The target, a bacterial cold shock domain-containing protein, had this sequence: MKGIIKKLSENGFGFITPDNGGKDVFFHANDVADEGFKSLQEGDAVMFQMGESPKGPKATDVKVAGAETSAEAEAAPSEESSEE

The starting binder was an antibody Fv with these variable domains: VH: QVQLTESGPGLVAPSQSLSITCTVSGFSLSNSSIHWVRQPPGKGLEWLVVIRSRRPPDYNSALKSRLSISKDNSKSQVFLKMNSLQTDDTAMYYCARRYKSSYWGQGTTLTVSS VL: DIELTQSPATLSVTPGDSVSLSCRASQSVITFLHWYQQKSHESPRLLIKYISYRASGIPSRFSGSGSGTDFTLSINSVETEDFGMYFCQQIHGDPRTFGGGTKLEIK

Computed backbone of the complex, before any changes:
Amino acid sequence: MKGIIKKLSENGFGFITPDNGGKDVFFHANDVADEGFKSLQEGDAVMFQMGESPKGPKATDVKVAGAETSAEAEAAPSEESSEE
Amino acid sequence: QVQLTESGPGLVAPSQSLSITCTVSGFSLSNSSIHWVRQPPGKGLEWLVVIRSRRPPDYNSALKSRLSISKDNSKSQVFLKMNSLQTDDTAMYYCARRYKSSYWGQGTTLTVSS
Amino acid sequence: DIELTQSPATLSVTPGDSVSLSCRASQSVITFLHWYQQKSHESPRLLIKYISYRASGIPSRFSGSGSGTDFTLSINSVETEDFGMYFCQQIHGDPRTFGGGTKLEIK
């Protein structure tokens, strides 16, 4: 799923507004993929999956969408993804 | 199976530069963050830098003037450079990926000695 | 820098004992506190993320608690494989810092 980071709390959680027009989805810092919570900014375009918690639905595997911004070392545009 | 392996020069004279390489396998470097951490002999751990795929690298500000990090996704390699080495830069240097678990290389020893 | 003070420096126990390791920050790190284990001649291993979330593959006898500036790693019924060094790490401030460690050793 795709969405926009709506809010980031200094307390290690945030909310995503899904692109499909659904309600905002909660996520915890622990559910941010590889690059980590500290790499996120409000307004970032993100990809995520829906998951479950004892307190209801949450976003999991949250990661920033889009092309790499790093220099030459990040220029592998056709790397095969395990997105299947 | 995720693997990380550090390689470096082993012994370097003071004032010289360090260049160490982290070679990874079992995951895509283009979608991952790689951390560098060092450990002086018999001492604790010091975080150095993280290279990220969607953000600029984040450096330990105390060392930022001497550090640079880059990567080559096609070779699955991350390169750490450190200038103006001193004897207190002697340490084990680790690259690591943190995800659901942590994956660390075995480390490479750097000795800075005249 | 945010300093992390771990106590005790050394903790001698018998297998089967339950123990608590302390980590105190010089200023609030909110929830941005991790725990690592490092056995002799090995690389560190992530145990706990964000105070209380066990990393993948970590046994349930390890648990974390605390908030703000005071944090605890608890090991319920220590096993012989648990002896080694334990470090806390904060990632709230710059630079990210580690505590000095607690050595867990056999009594």

Residues are numbered sequentially along each chain, not by an antibody scheme. Nothing here was measured: the structures were computed, and the effect of each mutation was inferred from the predicted interface.

The site had an acidic side, which faced the heavy chain. Target Asp34 paired with heavy-chain Arg97, target Asp44 with heavy-chain Arg55, and target Glu68 with heavy-chain Lys71, while target Glu35 made hydrogen bonds to CDR-H2. On the other side, light-chain Tyr50 and Tyr53 covered target His28, Ala29 and Asn30, and light-chain Phe32 lay against target Phe37 and Lys38. Each mutant was built on, and compared with, the best design so far, here called the working design.

Heavy-chain P57N, in CDR-H2, was predicted to strengthen the interaction with the target. The proline had made no steady contact, and the asparagine only grazed target Glu72. The binder shifted, however, and heavy-chain Arg52 reached target Ser39 and the backbone of target Glu35, while heavy-chain Ser33 and Ser53 gave up some hydrogen bonding. Removing the rigid proline may have let the loop settle differently. This mutant became the working design.

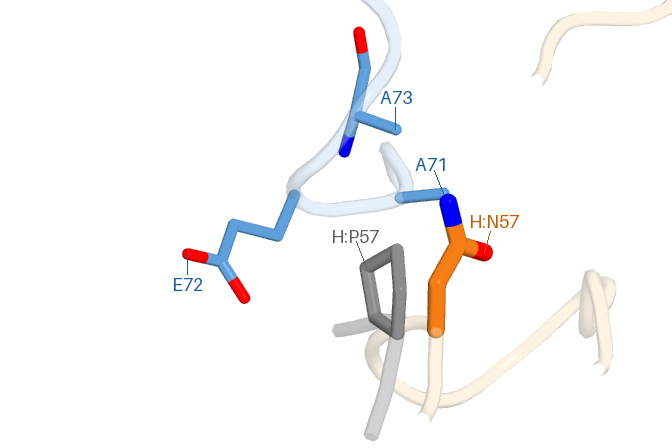
Heavy-chain P57N near target Ala71, Glu72 and Ala73, with the old side chain gray, the new one orange and target residues blue. These views use one predicted model apiece and draw its polar contacts as dashes; the text goes by what most predictions agree on, which may be fewer bonds.

With heavy-chain S53R, also in CDR-H2, modelled engagement with the target faded. The serine had rested on target Glu68 and bonded through its backbone to target Glu35 and Thr69. Arginine instead formed a salt bridge with target Glu35 and reached target Val64, but heavy-chain Arg52 lost its new contacts. The added charge pair apparently did not repay the rearrangement.

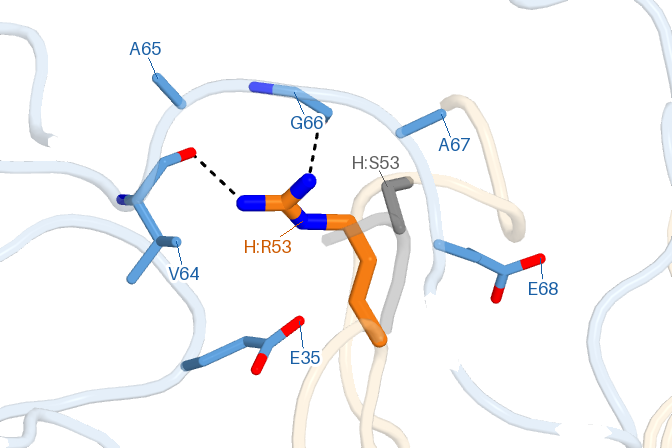
Heavy-chain S53R with target Glu35 and Val64 through Glu68.

For light-chain Y53Q/I91V, predicted affinity fell far below that of the working design. In CDR-L2, glutamine kept the tyrosine's contact with target Asn30 but not with His28. In CDR-L3, light-chain positions 91 and 92 lost their backbone hydrogen bonds to target Lys38, which now paired with heavy-chain Asp58 but lay near the like charge of light-chain Arg96. Either mutation could have done the damage.

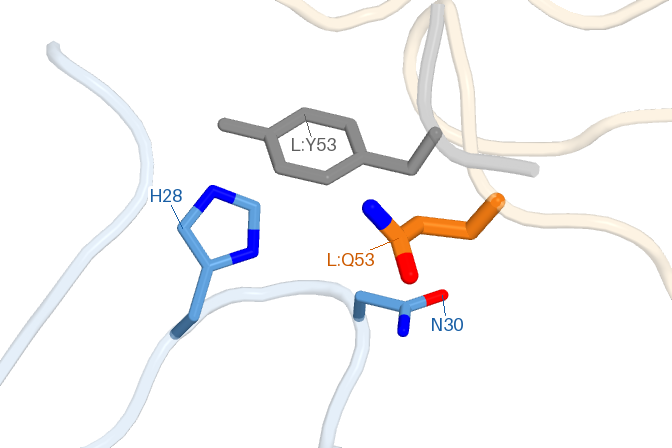
Light-chain Y53Q beside target His28 and Asn30.

As for light-chain Y50T, the binder was expected to bind far worse. The tyrosine had spanned target His28, Ala29 and Asn30, a surface that threonine was probably too short to cover. The mutant could not be placed reliably on the target, so its contacts remained unknown.

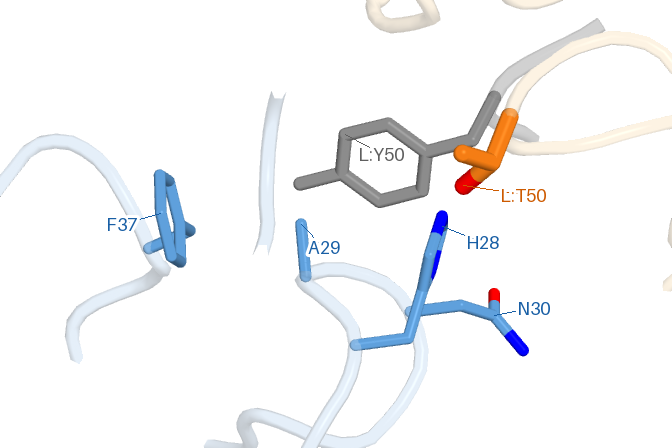
Light-chain Y50T laid onto the earlier design's pose, with target His28, Ala29, Asn30 and Phe37.

Light-chain T31V, in CDR-L1, left the computed stability of the complex about unchanged. Valine, similar in size to threonine, brushed target Asn11 and Gly12 just as lightly, suggesting that the hydroxyl had contributed little. The mutation was not kept.

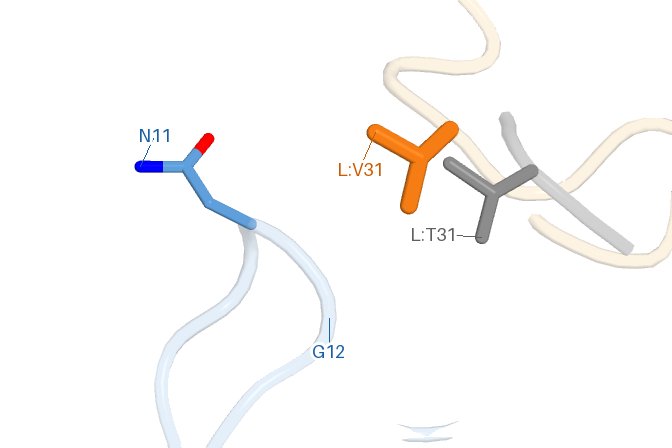
Light-chain T31V beside target Asn11 and Gly12.

Light-chain T31I/H92K strengthened the predicted interaction. Isoleucine reached far enough to pack against target Gly12, where the absence of a side chain allows a close approach. The lysine in CDR-L3 lost the histidine's backbone hydrogen bond to target Lys38, and heavy-chain Arg97 parted from target Asp34. The new packing was a plausible source of the gain, although neither mutation was tested alone. Both entered the working design.

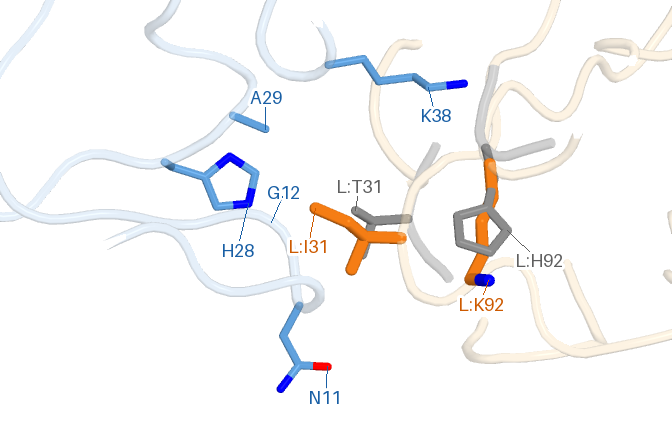
Light-chain T31I/H92K with target Asn11, Gly12, His28, Ala29 and Lys38.

Modelled engagement weakened when heavy-chain S53R was combined with light-chain I30L. Arginine exchanged the serine's backbone hydrogen bond to target Glu35 for a bond to the backbone of target Val64. Leucine, in CDR-L1, leaned on target Glu10 where isoleucine had met target Asn11. The earlier result cast suspicion on the arginine, but the leucine's share was unclear.

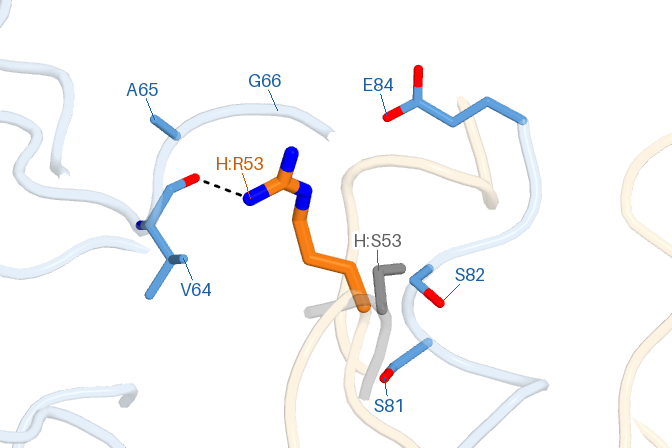
Heavy-chain S53R near target Val64, Ala65 and Gly66, with the old binder laid onto the new pose.

For heavy-chain S53R alone, on the same working design, predicted affinity again fell. The bond to target Glu35 gave way to bonds with target Val64 and Glu72, and heavy-chain Arg55 lifted off target Val64. Arginine was therefore harmful by itself, perhaps because its bulk disturbed the seating of CDR-H2.

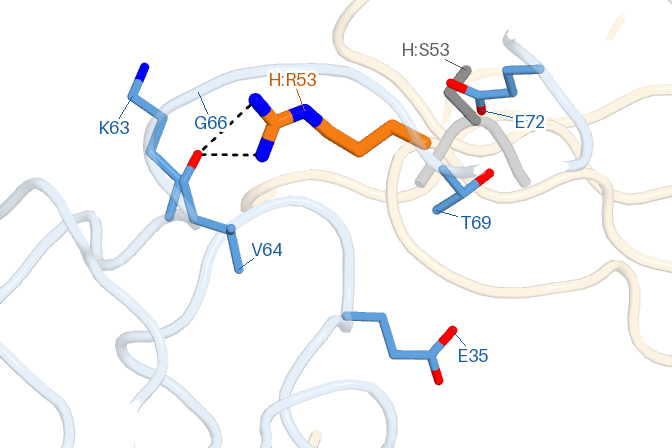
Heavy-chain S53R among target Glu35, Val64, Gly66 and Glu72.

With heavy-chain S32W, in CDR-H1, the binder was expected to bind about as well as before. Tryptophan lay against target Asp34, which serine had only skimmed, and heavy-chain Tyr99 gained contacts, but light-chain Lys49 lost its hydrogen bond to target Asn30. The large ring seemed to fit without net benefit, and serine stayed.

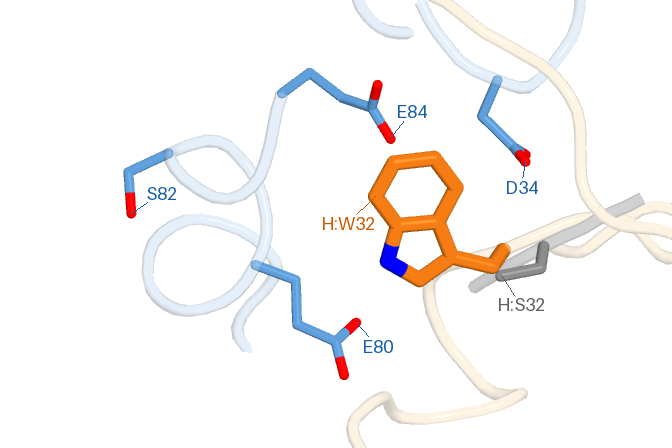
Heavy-chain S32W with target Asp34, Glu80, Ser82 and Glu84.

Heavy-chain S53R/D58E destabilized the modelled complex. Position 53 again lost its bond to target Glu35, with arginine turning to the backbone of target Val64 and Gly66. Glutamate just reached target Lys38, whereas aspartate had had no steady partner. Heavy-chain Arg52 and Arg55 both lost packing, consistent with a disturbed loop that the longer acid did not rescue.

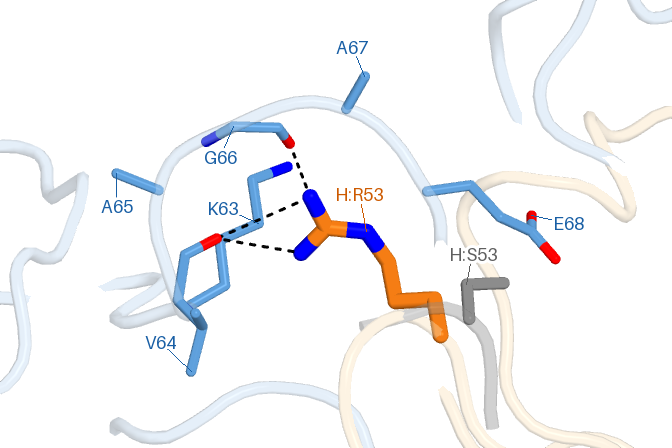
Heavy-chain S53R along target Lys63 through Glu68, with the old binder laid onto the new pose.

Heavy-chain R55K was predicted to weaken the interaction, although it preserved the charge. Arginine had combined a salt bridge to target Asp44 with a hydrogen bond to the backbone of target Ser39 and packing on target Val64. Lysine bonded to the backbone of target Lys38 and Leu40 instead, and the salt bridge disappeared. The reach and broad guanidinium group of arginine probably mattered here.

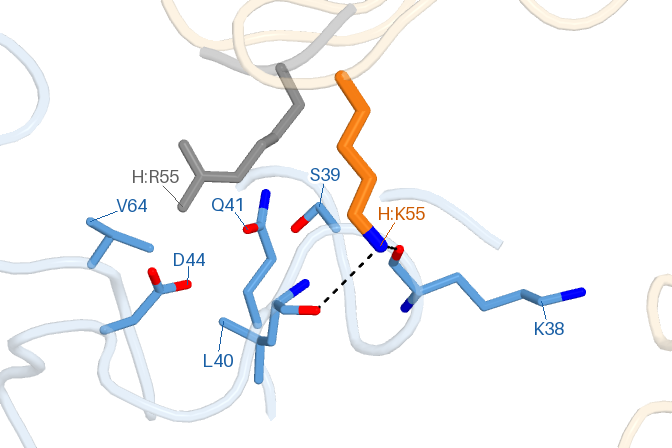
Heavy-chain R55K with target Lys38 through Gln41, Asp44 and Val64.

The heavy-chain R52N mutant's predicted engagement remained steady. Asparagine still lay against target Glu35 but no longer reached target Ser39, while heavy-chain Arg97 regained its salt bridge to target Asp34. This CDR-H2 arginine thus seemed replaceable, though with nothing gained it stayed in the working design.

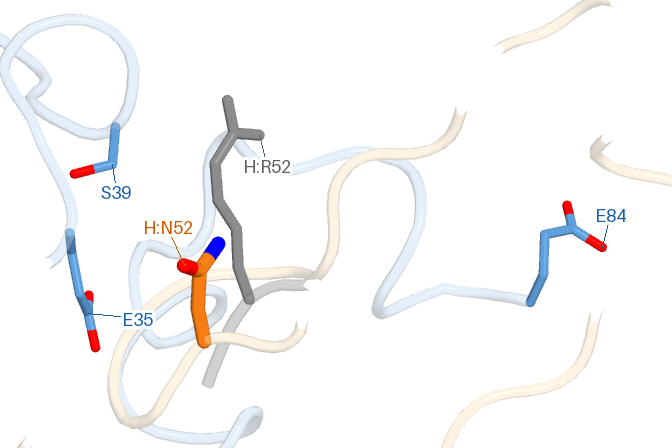
Heavy-chain R52N with target Glu35, Ser39 and Glu84.

For heavy-chain S53L/Y99R, computed affinity dropped. In CDR-H3, arginine traded the tyrosine's packing on target Ser81 and Ser82 for a salt bridge to target Asp34. Leucine lost the serine's bond to target Glu35, and heavy-chain Arg52 left target Ser39. This fitted the idea that position 53 tolerated bulk poorly, but the arginine could not be cleared of blame.

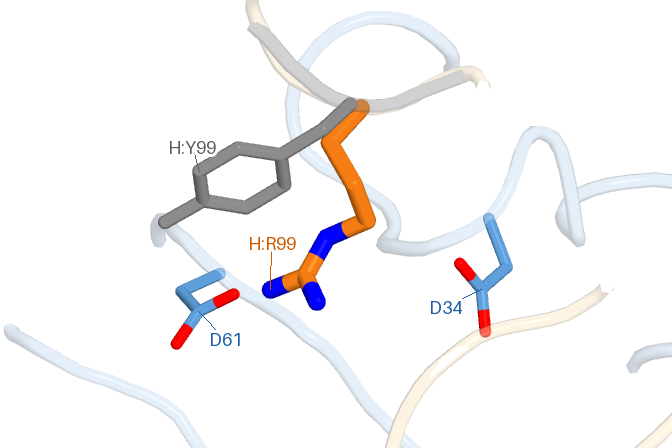
Heavy-chain Y99R near target Asp34 and Asp61, with the old binder laid onto the new pose.

As for light-chain Y50L/Y53L, the binder was predicted to bind far worse. Leucine at 50 still met target Ala29 and Asn30, and leucine at 53 kept target Asn30 while losing His28. So modest a change in contacts hardly explained so large a loss. Flat aromatic rings may have matched this surface in a way that branched aliphatic side chains could not.

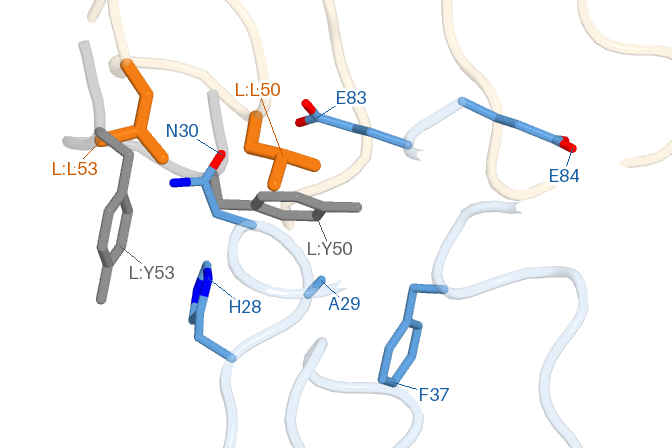
Light-chain Y50L/Y53L with target His28, Ala29, Asn30 and Phe37.

Light-chain F32Y/Y50N greatly destabilized the computed complex, and no dependable binding arrangement emerged. It added a hydroxyl to the ring that had rested on target Gly12 and Phe37, and removed the ring over target Ala29 and Asn30. Losing light-chain Tyr50 could have sufficed, as Y50T suggested, so the effect of F32Y remained open.

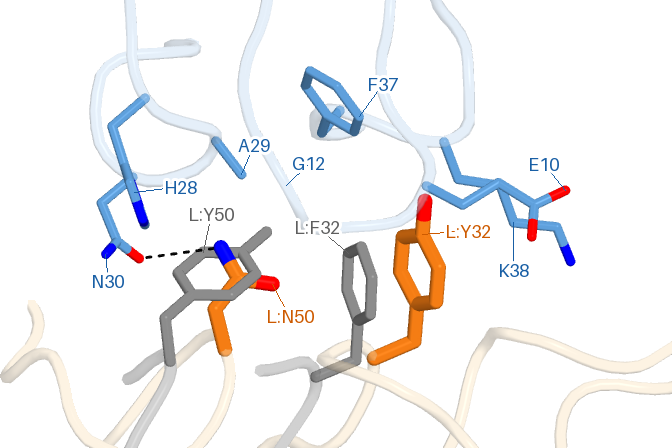
Light-chain F32Y/Y50N with target Gly12, His28, Ala29, Asn30 and Phe37.

Light-chain K92Q left the predicted interaction essentially alone. Glutamine made a hydrogen bond to target Lys38, which the binder's lysine had scarcely contacted, yet this brought no clear advantage. A positive charge at this position appeared unnecessary, but the working design retained it.

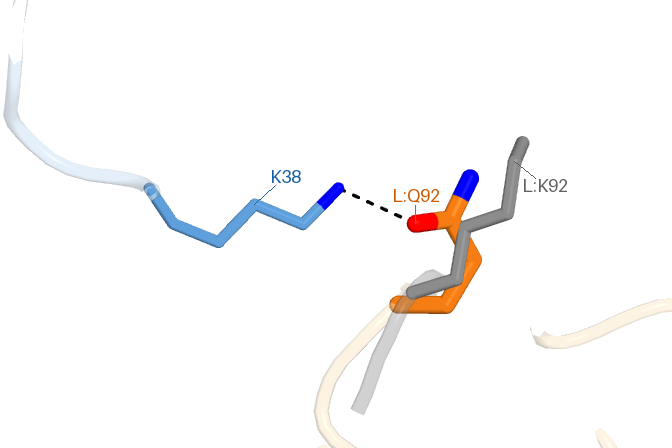
Light-chain K92Q beside target Lys38.

With heavy-chain R98K/Y99D, in CDR-H3, modelled engagement intensified. The old residues had lain by target Ser81, Ser82 and Glu83, near the end of the chain. Now the lysine formed a salt bridge with target Glu35, the aspartate packed against target Asp34 and bonded to its backbone, and heavy-chain Arg97 again paired with target Asp34. The neighboring positive charges may have offset the repulsion between the aspartates. Neither mutation could be credited alone, and both were carried forward.

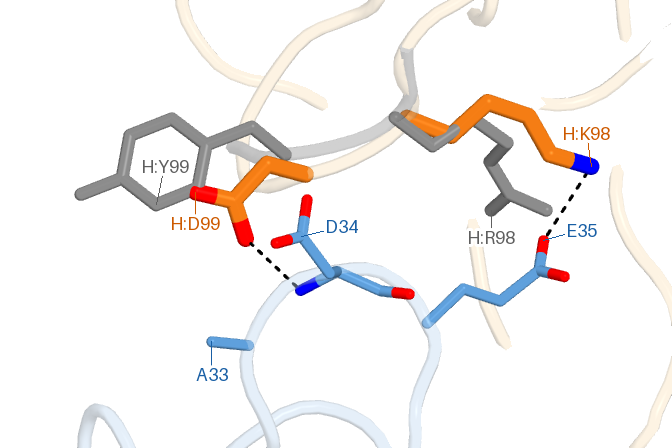
Heavy-chain R98K/Y99D at target Ala33, Asp34 and Glu35, with the old binder laid onto the new pose.

For heavy-chain D99N together with light-chain I30T, predicted affinity fell. Asparagine removed the like charge beside target Asp34, but also lost the packing and backbone bond there. Threonine replaced the isoleucine's packing on target Asn11 with a hydrogen bond to the backbone of target Glu10. Either loss might have outweighed the relief of repulsion, and neither mutation was kept.

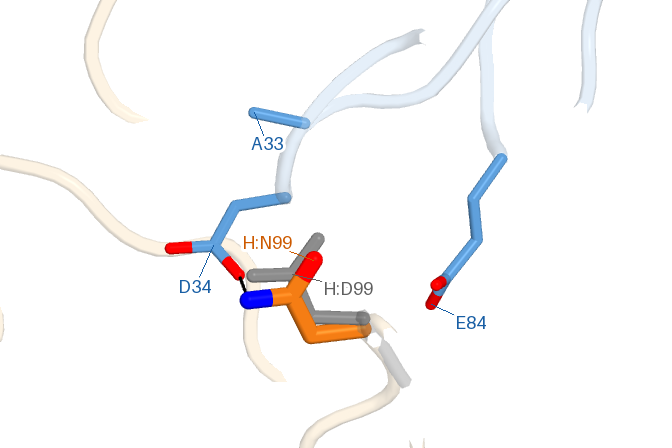
Heavy-chain D99N with target Ala33, Asp34 and Glu84.

The best design carried heavy-chain P57N/R98K/Y99D and light-chain T31I/H92K. It was predicted to bind far better than the starting Fv, through a confidently modelled interface, and had this sequence: VH: QVQLTESGPGLVAPSQSLSITCTVSGFSLSNSSIHWVRQPPGKGLEWLVVIRSRRPNDYNSALKSRLSISKDNSKSQVFLKMNSLQTDDTAMYYCARKDKSSYWGQGTTLTVSS VL: DIELTQSPATLSVTPGDSVSLSCRASQSVIIFLHWYQQKSHESPRLLIKYISYRASGIPSRFSGSGSGTDFTLSINSVETEDFGMYFCQQIKGDPRTFGGGTKLEIK

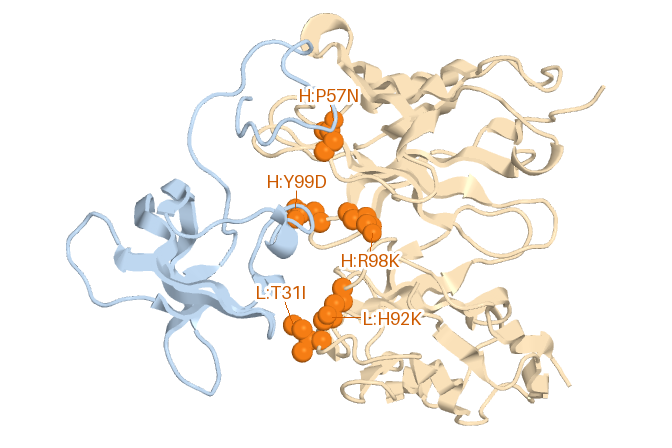
The whole final complex, with the target pale blue, the binder pale orange and side chains that differ from the start as orange spheres.

Taken together, the predictions favored well-placed positive charges against the target's acids: heavy-chain Arg55 at target Asp44, heavy-chain Arg97 at target Asp34, heavy-chain Lys71 at target Glu68, and heavy-chain Lys98 with light-chain Arg96 at target Glu35. Around these they favored a small serine at heavy-chain 53, aspartate at heavy-chain 99 in company with Lys98, and asparagine over proline at heavy-chain 57, where it ultimately bonded to target Glu74. From the light chain they favored aromatic cover of target His28 through Asn30, by Tyr50 and probably Tyr53, with nonpolar side chains at positions 30 to 32 against target Asn11, Gly12 and Phe37.

The changes to avoid, by the same predictions, were removing those light-chain tyrosine rings, replacing heavy-chain Arg55 with lysine, and putting bulk at heavy-chain 53. Even on this acidic target, a new salt bridge was no assurance of a predicted gain when neighboring contacts were lost with it.